The difficulty with this site on a GrlR family regulatory protein from Vibrio is that it consists mostly of loops, where nonpolar side chains lie among charges and exposed backbone groups. A binder has to cover the greasy parts while leaving the polar ones with either a partner or access to water. All the structures and binding changes here are computed predictions, not measurements.

The target sequence is: MKEGIYQVSFLSSQCICGQGILVIKDGSVNGGDSGFIYSGKLYDRQGKCHVELMVKQWNERAESIFGAIDQFQLTLEANRVGDDHFTATGCIFNWPQARLTIEGQYLAQAA

The starting design, a 91-residue minibinder, is: LLNVDESELSPEDREVLRRIRRALDEGASDEELAEIFRLVGKATGKPRKLERQAKAAMKKNLSPAEKRNIIDILMFAFLQAMAREIARRHQ

Folding the sequences together gives this model.
């Protein structure tokens, strides 16, 4: 996965649940939006890019349905889509019923 | 999976879980969905936030699939709250 700053959209099955910024650098993934911060790691396993992402609410005014949850961990598999996009799909850790997709668009190099 | 021992739940909390499971199995009316939001808001200590989310959801024409997705997320929130409550009792 190319290092950099990405615009990301969180999608829960049928709709966009949030949009934010995500920085991928040195095997780490960090970012946030108006309601949540994200922190985690990506790693290569069996030729696939895996992401483990902790999501924590910082703003009680978050409008997303995920705002019912103070914090949760996501387990995702990421795939590059062309040069400047990725998709990541997965679920809440140990809760496969709550699936979501993250779509990312490359914006800039990270410092 | 969240490790919630259902025998540790109060009768009221078991009934909340039963309502959530029934809604996932059979679908939910807008009124039942709003009630689930209220019950989860109480359980998570976020009654005003969940009330706002319920009102926002009611303004949309939610499909059965959209309702199911919301209820799955609410079930996780409820079970997480119950797990924390049970852990607190055993300190």
């Amino acid at each position: 996965m190319k290092e950099g700053i990405y615009q990301v959209s969180f999608l829960s099955s049928q709709c966009i649940c949030g949009q934010g910024i995500l920085v991928i650098k040195d095997g780490s993934v960090n970012g946030g939006d108006s309601g949540f911060i994200y922190s985690g790691k990506l790693y290569d396993r069996q030729g696939k890019c895996h992401v483990e992402l902790m999501v924590k609410q910082w703003n009680e005014r978050a409008e997303s349905i995920f705002g019912a949850i103070d914090q949760f961990q996501l387990t995702l598999e990421a795939n590059r889509v062309g040069d400047d996009h990725f998709t990541a799909t997965g679920c809440i850790f140990n809760w496969p019923q709550a699936r979501l997709t993250i779509e990312g668009q490359y914006l800039a190099q990270a410092a | 999976l969240l490790n919630v021992d259902e025998s540790e739940l109060s009768p009221e909390d078991r009934e909340v879980l039963r309502r959530i499971r029934r809604a996932l199995d059979e679908g939910a009316s807008d009124e039942e969905l709003a009630e689930i939001f209220r019950l989860v808001g109480k359980a998570t200590g976020k009654p005003r936030k969940l009330e706002r989310q319920a009102k926002a959801a009611m303004k949309k024409n939610l499909s059965p699939a959209e309702k199911r997705n919301i209820i799955d997320i609410l079930m996780f929130a409820f079970l997480q709250a119950m797990a924390r409550e049970i852990a607190r009792r055993h300190q």

Helix 4 of the binder supplies most of the initial contacts. Its Ile70, Ile73 and Leu74 gather around target Ile65, while its Met75, Phe76 and Leu79 lie against target Trp95. Helix 3 runs past the target's Glu60 to Ala68 stretch. This design is our first baseline, and a mutation carries forward only when its variant improves on the baseline of the moment.

With p.Leu1Met in place at the N-terminus, predicted binding is about the same as for the baseline. Leu1 makes a backbone hydrogen bond with target Asn94, whereas Met1 finds no lasting partner. Binder Leu2 picks up target Trp95, which may compensate. Leu1 stays.

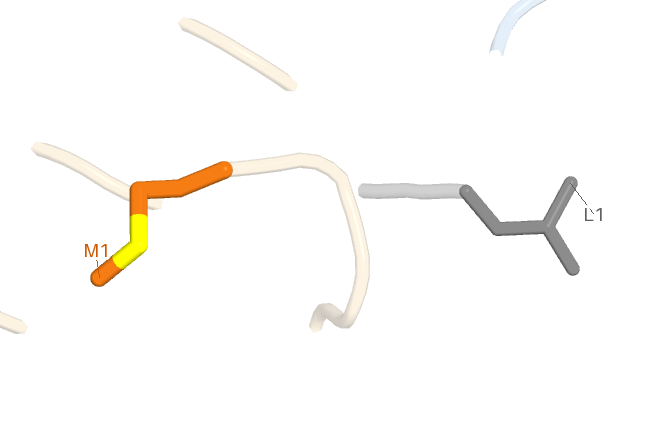
The p.Leu1Met site, with the old binder laid onto the new pose, shows the old side chain in gray and the new in orange; target residues, otherwise blue, are too distant to be drawn. The close-ups each come from a single predicted structure, whose polar contacts are dashed; only those that persist from model to model count as bonds in the text.

The p.Phe76Val mutation in helix 4 is neutral for predicted affinity. Valine touches the same target residues, Ile69, Ile92 and Trp95, and binder Asp72 and Ile73 add contacts with target Trp95 and Ile69, respectively. A smaller nonpolar group apparently suffices here, but the baseline keeps Phe76.

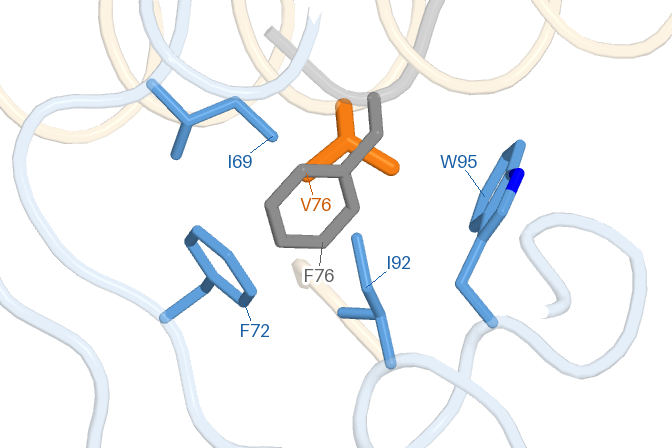
The p.Phe76Val mutation is shown with target Ile69, Phe72, Ile92 and Trp95.

Relative to the baseline, p.Asn69Phe in helix 4 strengthens the modelled association. Asparagine hydrogen-bonds to target Ser12; the ring instead rests against Ser12, Ile65 and Ala98. Burying this broader surface plausibly outweighs both the lost bond and some packing lost elsewhere, at target Ile65 and Gln97. Phe69 enters the baseline.

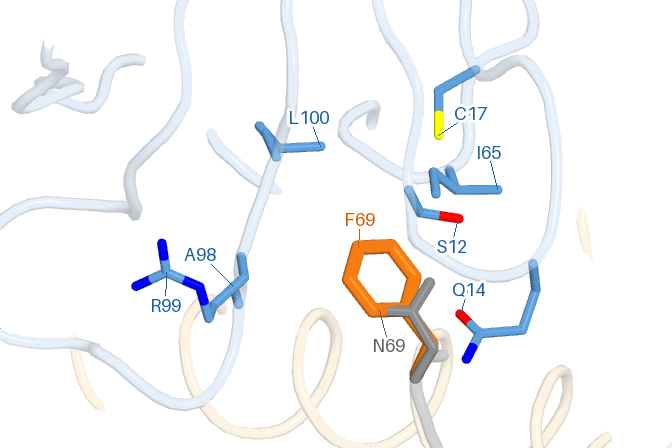
The p.Asn69Phe mutation is shown with target residues including Ser12, Ile65 and Ala98.

Following p.Leu50Val in helix 3, the binder is expected to bind as strongly as before. Either aliphatic side chain covers target Ala68, so leucine's extra reach seems dispensable. A new salt bridge from binder Lys49 to target Asp70 brings no evident net gain, and Leu50 remains.

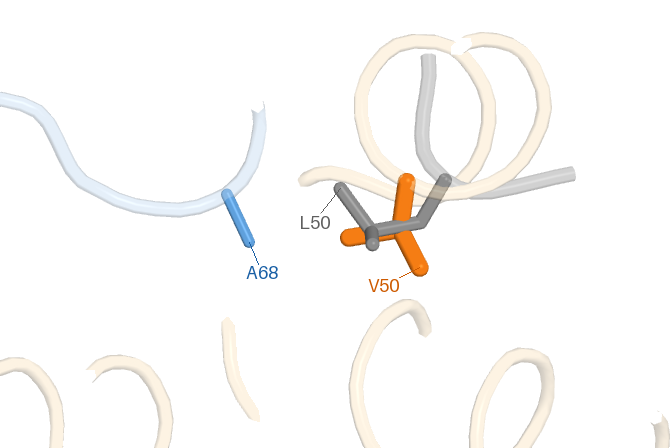
The p.Leu50Val mutation is shown beside target Ala68.

Together, p.Leu50Tyr and p.Phe76Tyr yield a binder predicted to grip less firmly than the baseline. Tyr50 keeps target Ala68 and adds a hydrogen bond to its backbone, while Tyr76 loses the contact with target Phe72 that Phe76 makes in this baseline. Bulk at 50 or a hydroxyl in the nonpolar patch at 76 could be responsible, but this round cannot separate them. Neither is kept.

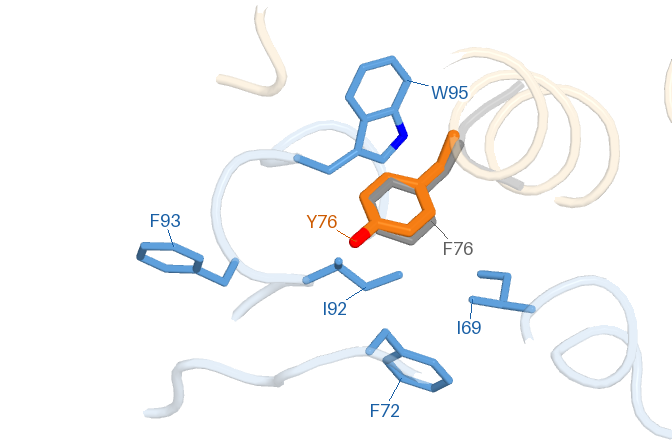
The p.Phe76Tyr mutation is shown among target Ile69, Phe72, Ile92, Phe93 and Trp95.

With p.Lys46Ser in a loop and p.Lys49Leu in helix 3, computed binding is weaker than for the baseline. Ser46 gives up the salt bridge to target Asp70. Leu49 still touches target Glu60 but cannot replace lysine's hydrogen bonds to target Gln57 and the Glu60 backbone. This acidic edge probably prefers positively charged donors, and both lysines stay.

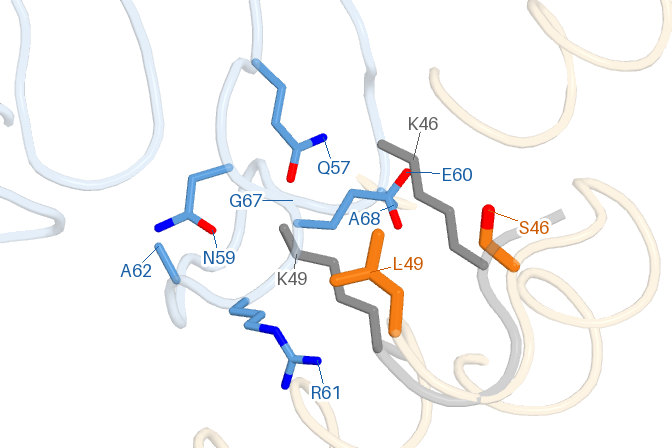
The p.Lys49Leu and p.Lys46Ser mutations are shown with target residues including Gln57, Glu60 and Gly67.

The p.Phe69Met mutation reduces predicted affinity. Methionine retains target Ser12 and Ile65 but misses Ala98, and binder Asp72 loses its backbone hydrogen bond to target Trp95. A flexible chain seems to fill this spot less well than a flat ring, so the baseline is unchanged.

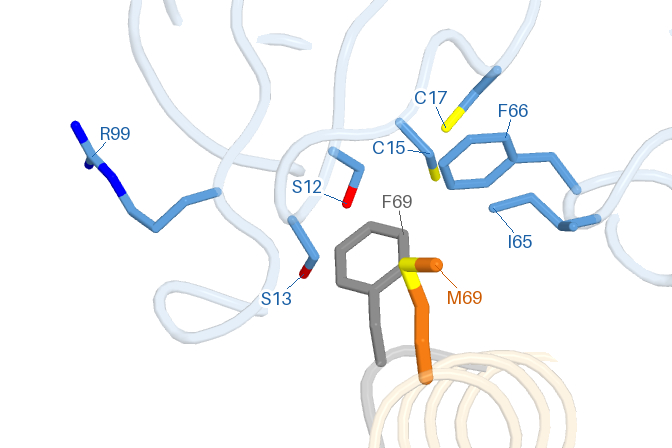
The p.Phe69Met mutation is shown with target residues including Ser12, Ile65, Phe66 and Arg99.

Against the baseline, p.Glu66Ser in helix 4 leaves the modelled association essentially unaltered. Glutamate leans on target Gln14, while the shorter serine holds no consistent contact, suggesting that this interaction is worth little. Glu66 stays.

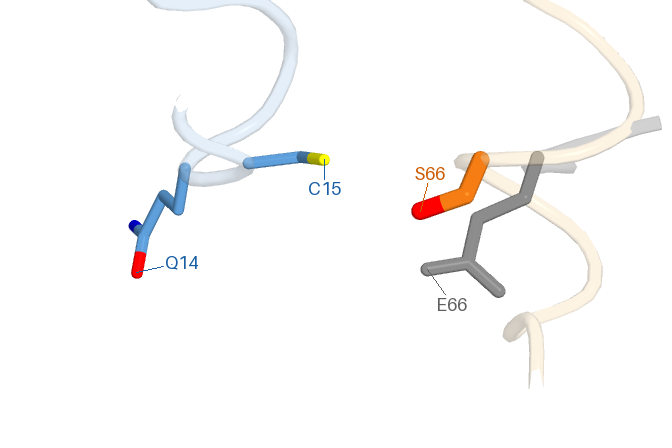
The p.Glu66Ser mutation is shown near target Gln14 and Cys15.

After p.Glu66Ile, the binder is again expected to bind about as strongly as before. The side chain trades target Gln14 for Cys15, and the mutation is not retained. With charged, small polar and branched nonpolar residues performing alike, position 66 looks peripheral.

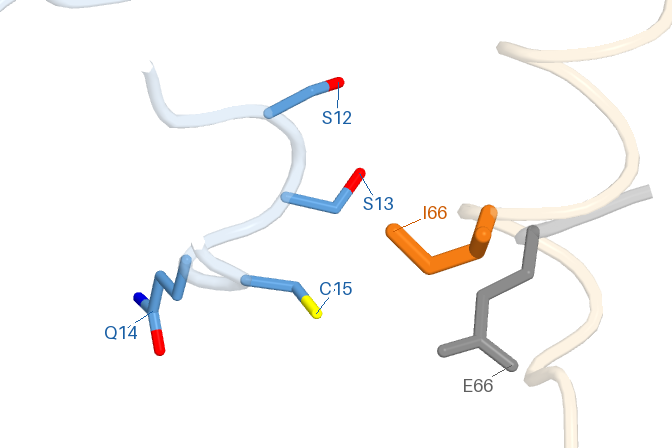
The p.Glu66Ile mutation is shown with target Ser12, Ser13, Gln14 and Cys15.

Next door in helix 4, p.Ala65His gives a binder predicted to hold on about as firmly as the baseline. Alanine touches target Gln14, but histidine settles on no target residue, another sign that this rim contact matters little. Ala65 remains.

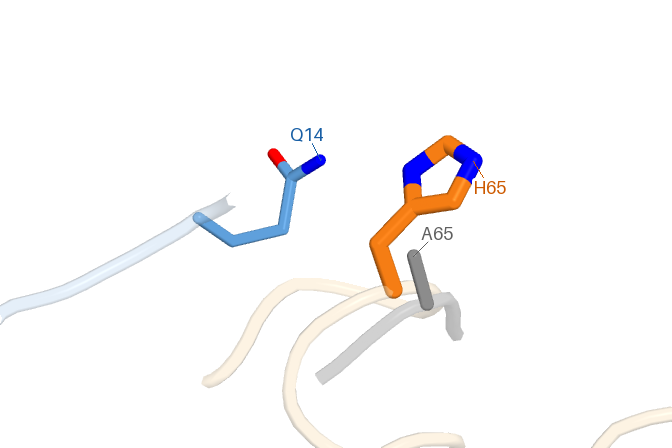
The p.Ala65His mutation is shown beside target Gln14.

With p.Leu50Lys and p.Arg52Leu in helix 3, predicted binding is far weaker than for the baseline. Lys50 still lies against target Ala68 and hydrogen-bonds to its backbone, while Leu52 loses arginine's glancing contact with target Glu60 and Arg61. These modest changes do not explain so large a drop, although partly burying a charge at 50 might contribute. Both mutations are discarded.

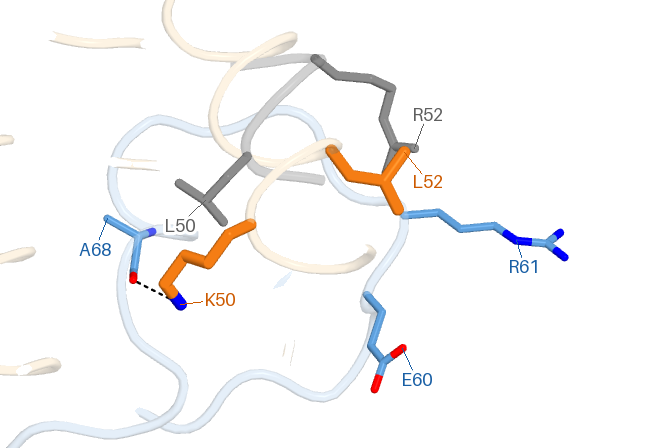
The p.Leu50Lys and p.Arg52Leu mutations are shown with target Glu60, Arg61 and Ala68.

The p.Gln53Ile mutation in helix 3 greatly enhances predicted affinity. Glutamine hydrogen-bonds to the backbone of target Ser64 and touches Gly67; isoleucine spreads across target Glu63, Ile65, Gly67 and Ala68. Binder Phe37 and Ile73 also regain target Ile65, although binder Phe69 lets go of it. The likely benefit is a more continuous nonpolar seam around that residue, worth more than the hydrogen bond. Ile53 joins Phe69 in the baseline.

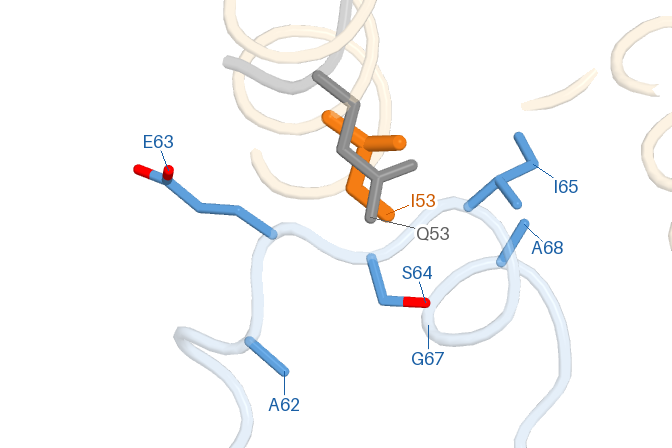
The p.Gln53Ile mutation is shown with target residues including Glu63, Ser64, Ile65, Gly67 and Ala68.

Relative to this baseline, p.Phe69Leu sharply weakens the modelled association. The ring now spans target Ser12, Phe66 and Ala98, of which leucine keeps only Ser12, and binder Leu50 also loses target Ala68. Taken with the methionine result, this suggests that hydrophobicity is not enough without the ring's size and shape. Phe69 stays.

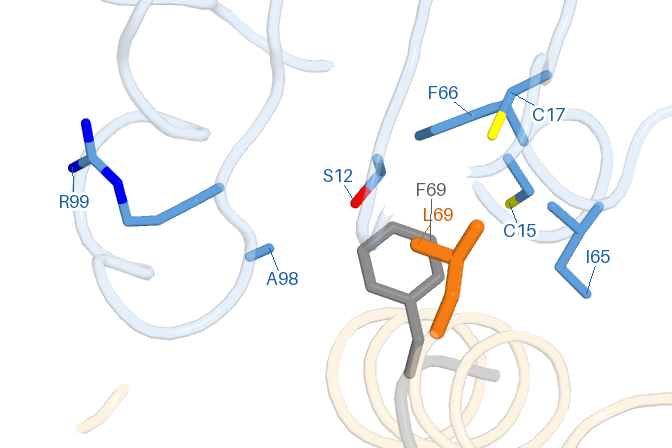
The p.Phe69Leu mutation is shown with target residues including Ser12, Phe66 and Ala98.

Following p.Lys49Arg and p.Phe69Tyr, the binder is expected to bind more strongly. Arg49 gives up hydrogen bonds to target Gln57 and Gly67 but forms salt bridges with both Glu60 and Asp70, where lysine pairs only with Glu60. Tyr69 preserves the ring's contacts, adds target Gln14 and Arg99, and hydrogen-bonds to the Arg99 backbone. Either change could account for the gain, and both pass into the baseline.

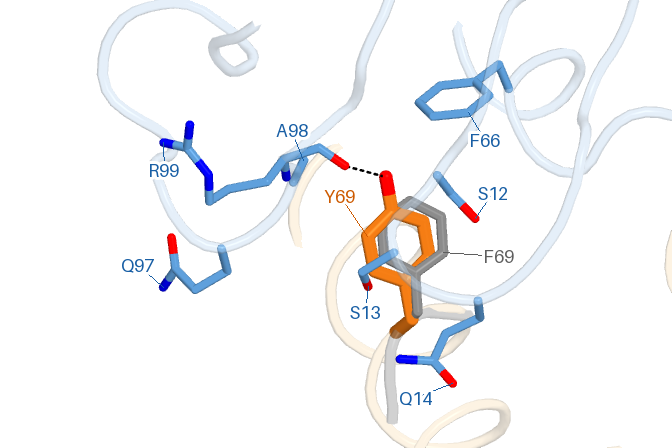
The p.Phe69Tyr mutation is shown with target residues including Ser12, Gln14, Phe66, Ala98 and Arg99.

Combining p.Leu74Val and p.Phe76Gln in helix 4 yields a binder predicted to grip far less firmly than the baseline. Val74 only grazes target Ile65, which leucine covers. Gln76 keeps target Ile69 and Trp95 but loses Phe72 and Ile92. Thinner packing and an amide in greasy surroundings are both plausible costs, with their shares unknown. Neither mutation is kept.

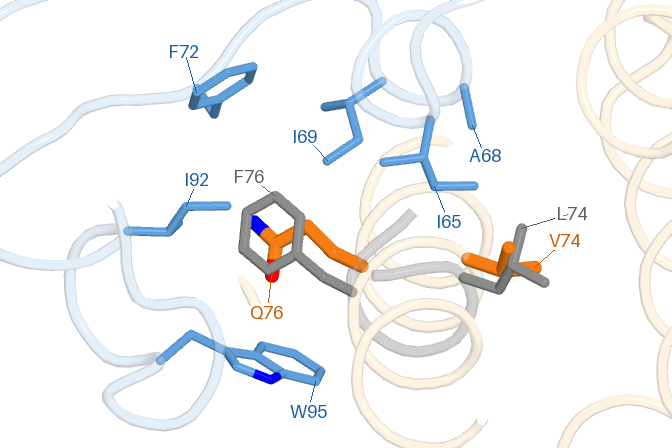
The p.Phe76Gln and p.Leu74Val mutations are shown with target residues including Ile65, Ile69, Phe72, Ile92 and Trp95.

With p.Met75Tyr in helix 4, computed binding is about the same as for the baseline. Both side chains lie against target Trp95, and the ring appears to offer no advantage, even with binder Leu1 recovering its backbone hydrogen bond to target Asn94. Met75 stays.

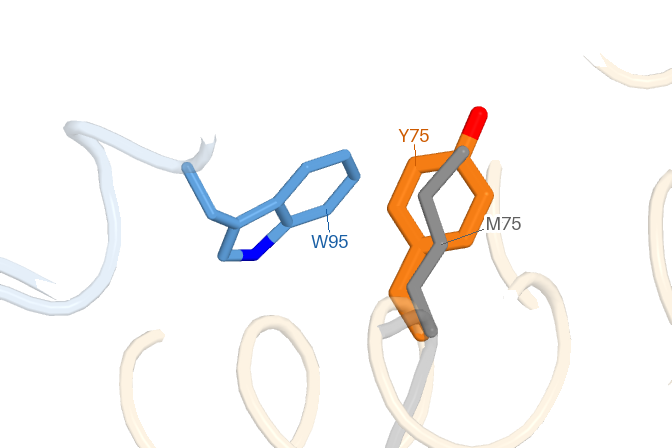
The p.Met75Tyr mutation is shown beside target Trp95.

The p.Ala56His mutation in helix 3 is neutral for predicted affinity. Histidine keeps alanine's contact with target Glu63 and adds a hydrogen bond to it, while binder Arg52 loses its own contact there. The changes may cancel, or the bond may gain little over water. Ala56 remains.

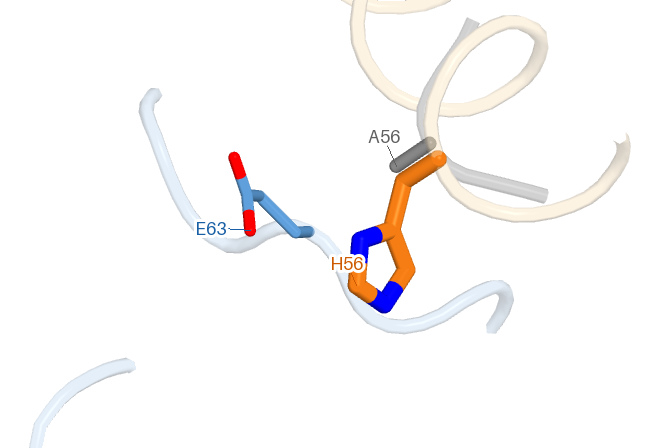
The p.Ala56His mutation is shown beside target Glu63.

The best design overall therefore carries p.Lys49Arg, p.Gln53Ile and p.Asn69Tyr. Its interface is confidently modelled, and its predicted binding is far better than that of the starting design.

Its sequence is: LLNVDESELSPEDREVLRRIRRALDEGASDEELAEIFRLVGKATGKPRRLERIAKAAMKKNLSPAEKRYIIDILMFAFLQAMAREIARRHQ

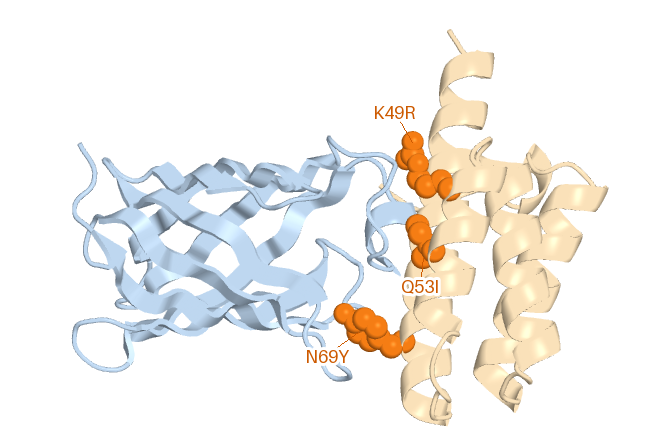
The whole final complex shows the target in pale blue and the binder in pale orange, with the changed side chains, Arg49, Ile53 and Tyr69, as orange spheres.

What the predictions favor against this target is broad nonpolar coverage with polar partners at its edges. Binder position 53 does much better with isoleucine than glutamine, joining Phe37, Ile70, Ile73 and Leu74 around target Ile65. Position 69 favors an aromatic ring against target Ser12, Phe66 and Ala98, and tyrosine can also reach the Arg99 backbone. Position 76 accepts phenylalanine or valine against target Ile69, Ile92 and Trp95, and position 50 accepts leucine or valine over target Ala68. Basic residues at 46 and 49 suit target Glu60 and Asp70, whereas the mutations tried at binder positions 1, 56, 65, 66 and 75 make little difference.

The predictions argue against methionine or leucine at 69. Less certainly, because the mutations come in pairs, they also argue against removing both positive charges at 46 and 49, placing tyrosines at both 50 and 76, combining lysine at 50 with leucine at 52, or shortening 74 while making 76 polar. An added hydrogen bond is, by itself, no reliable sign of better predicted binding here.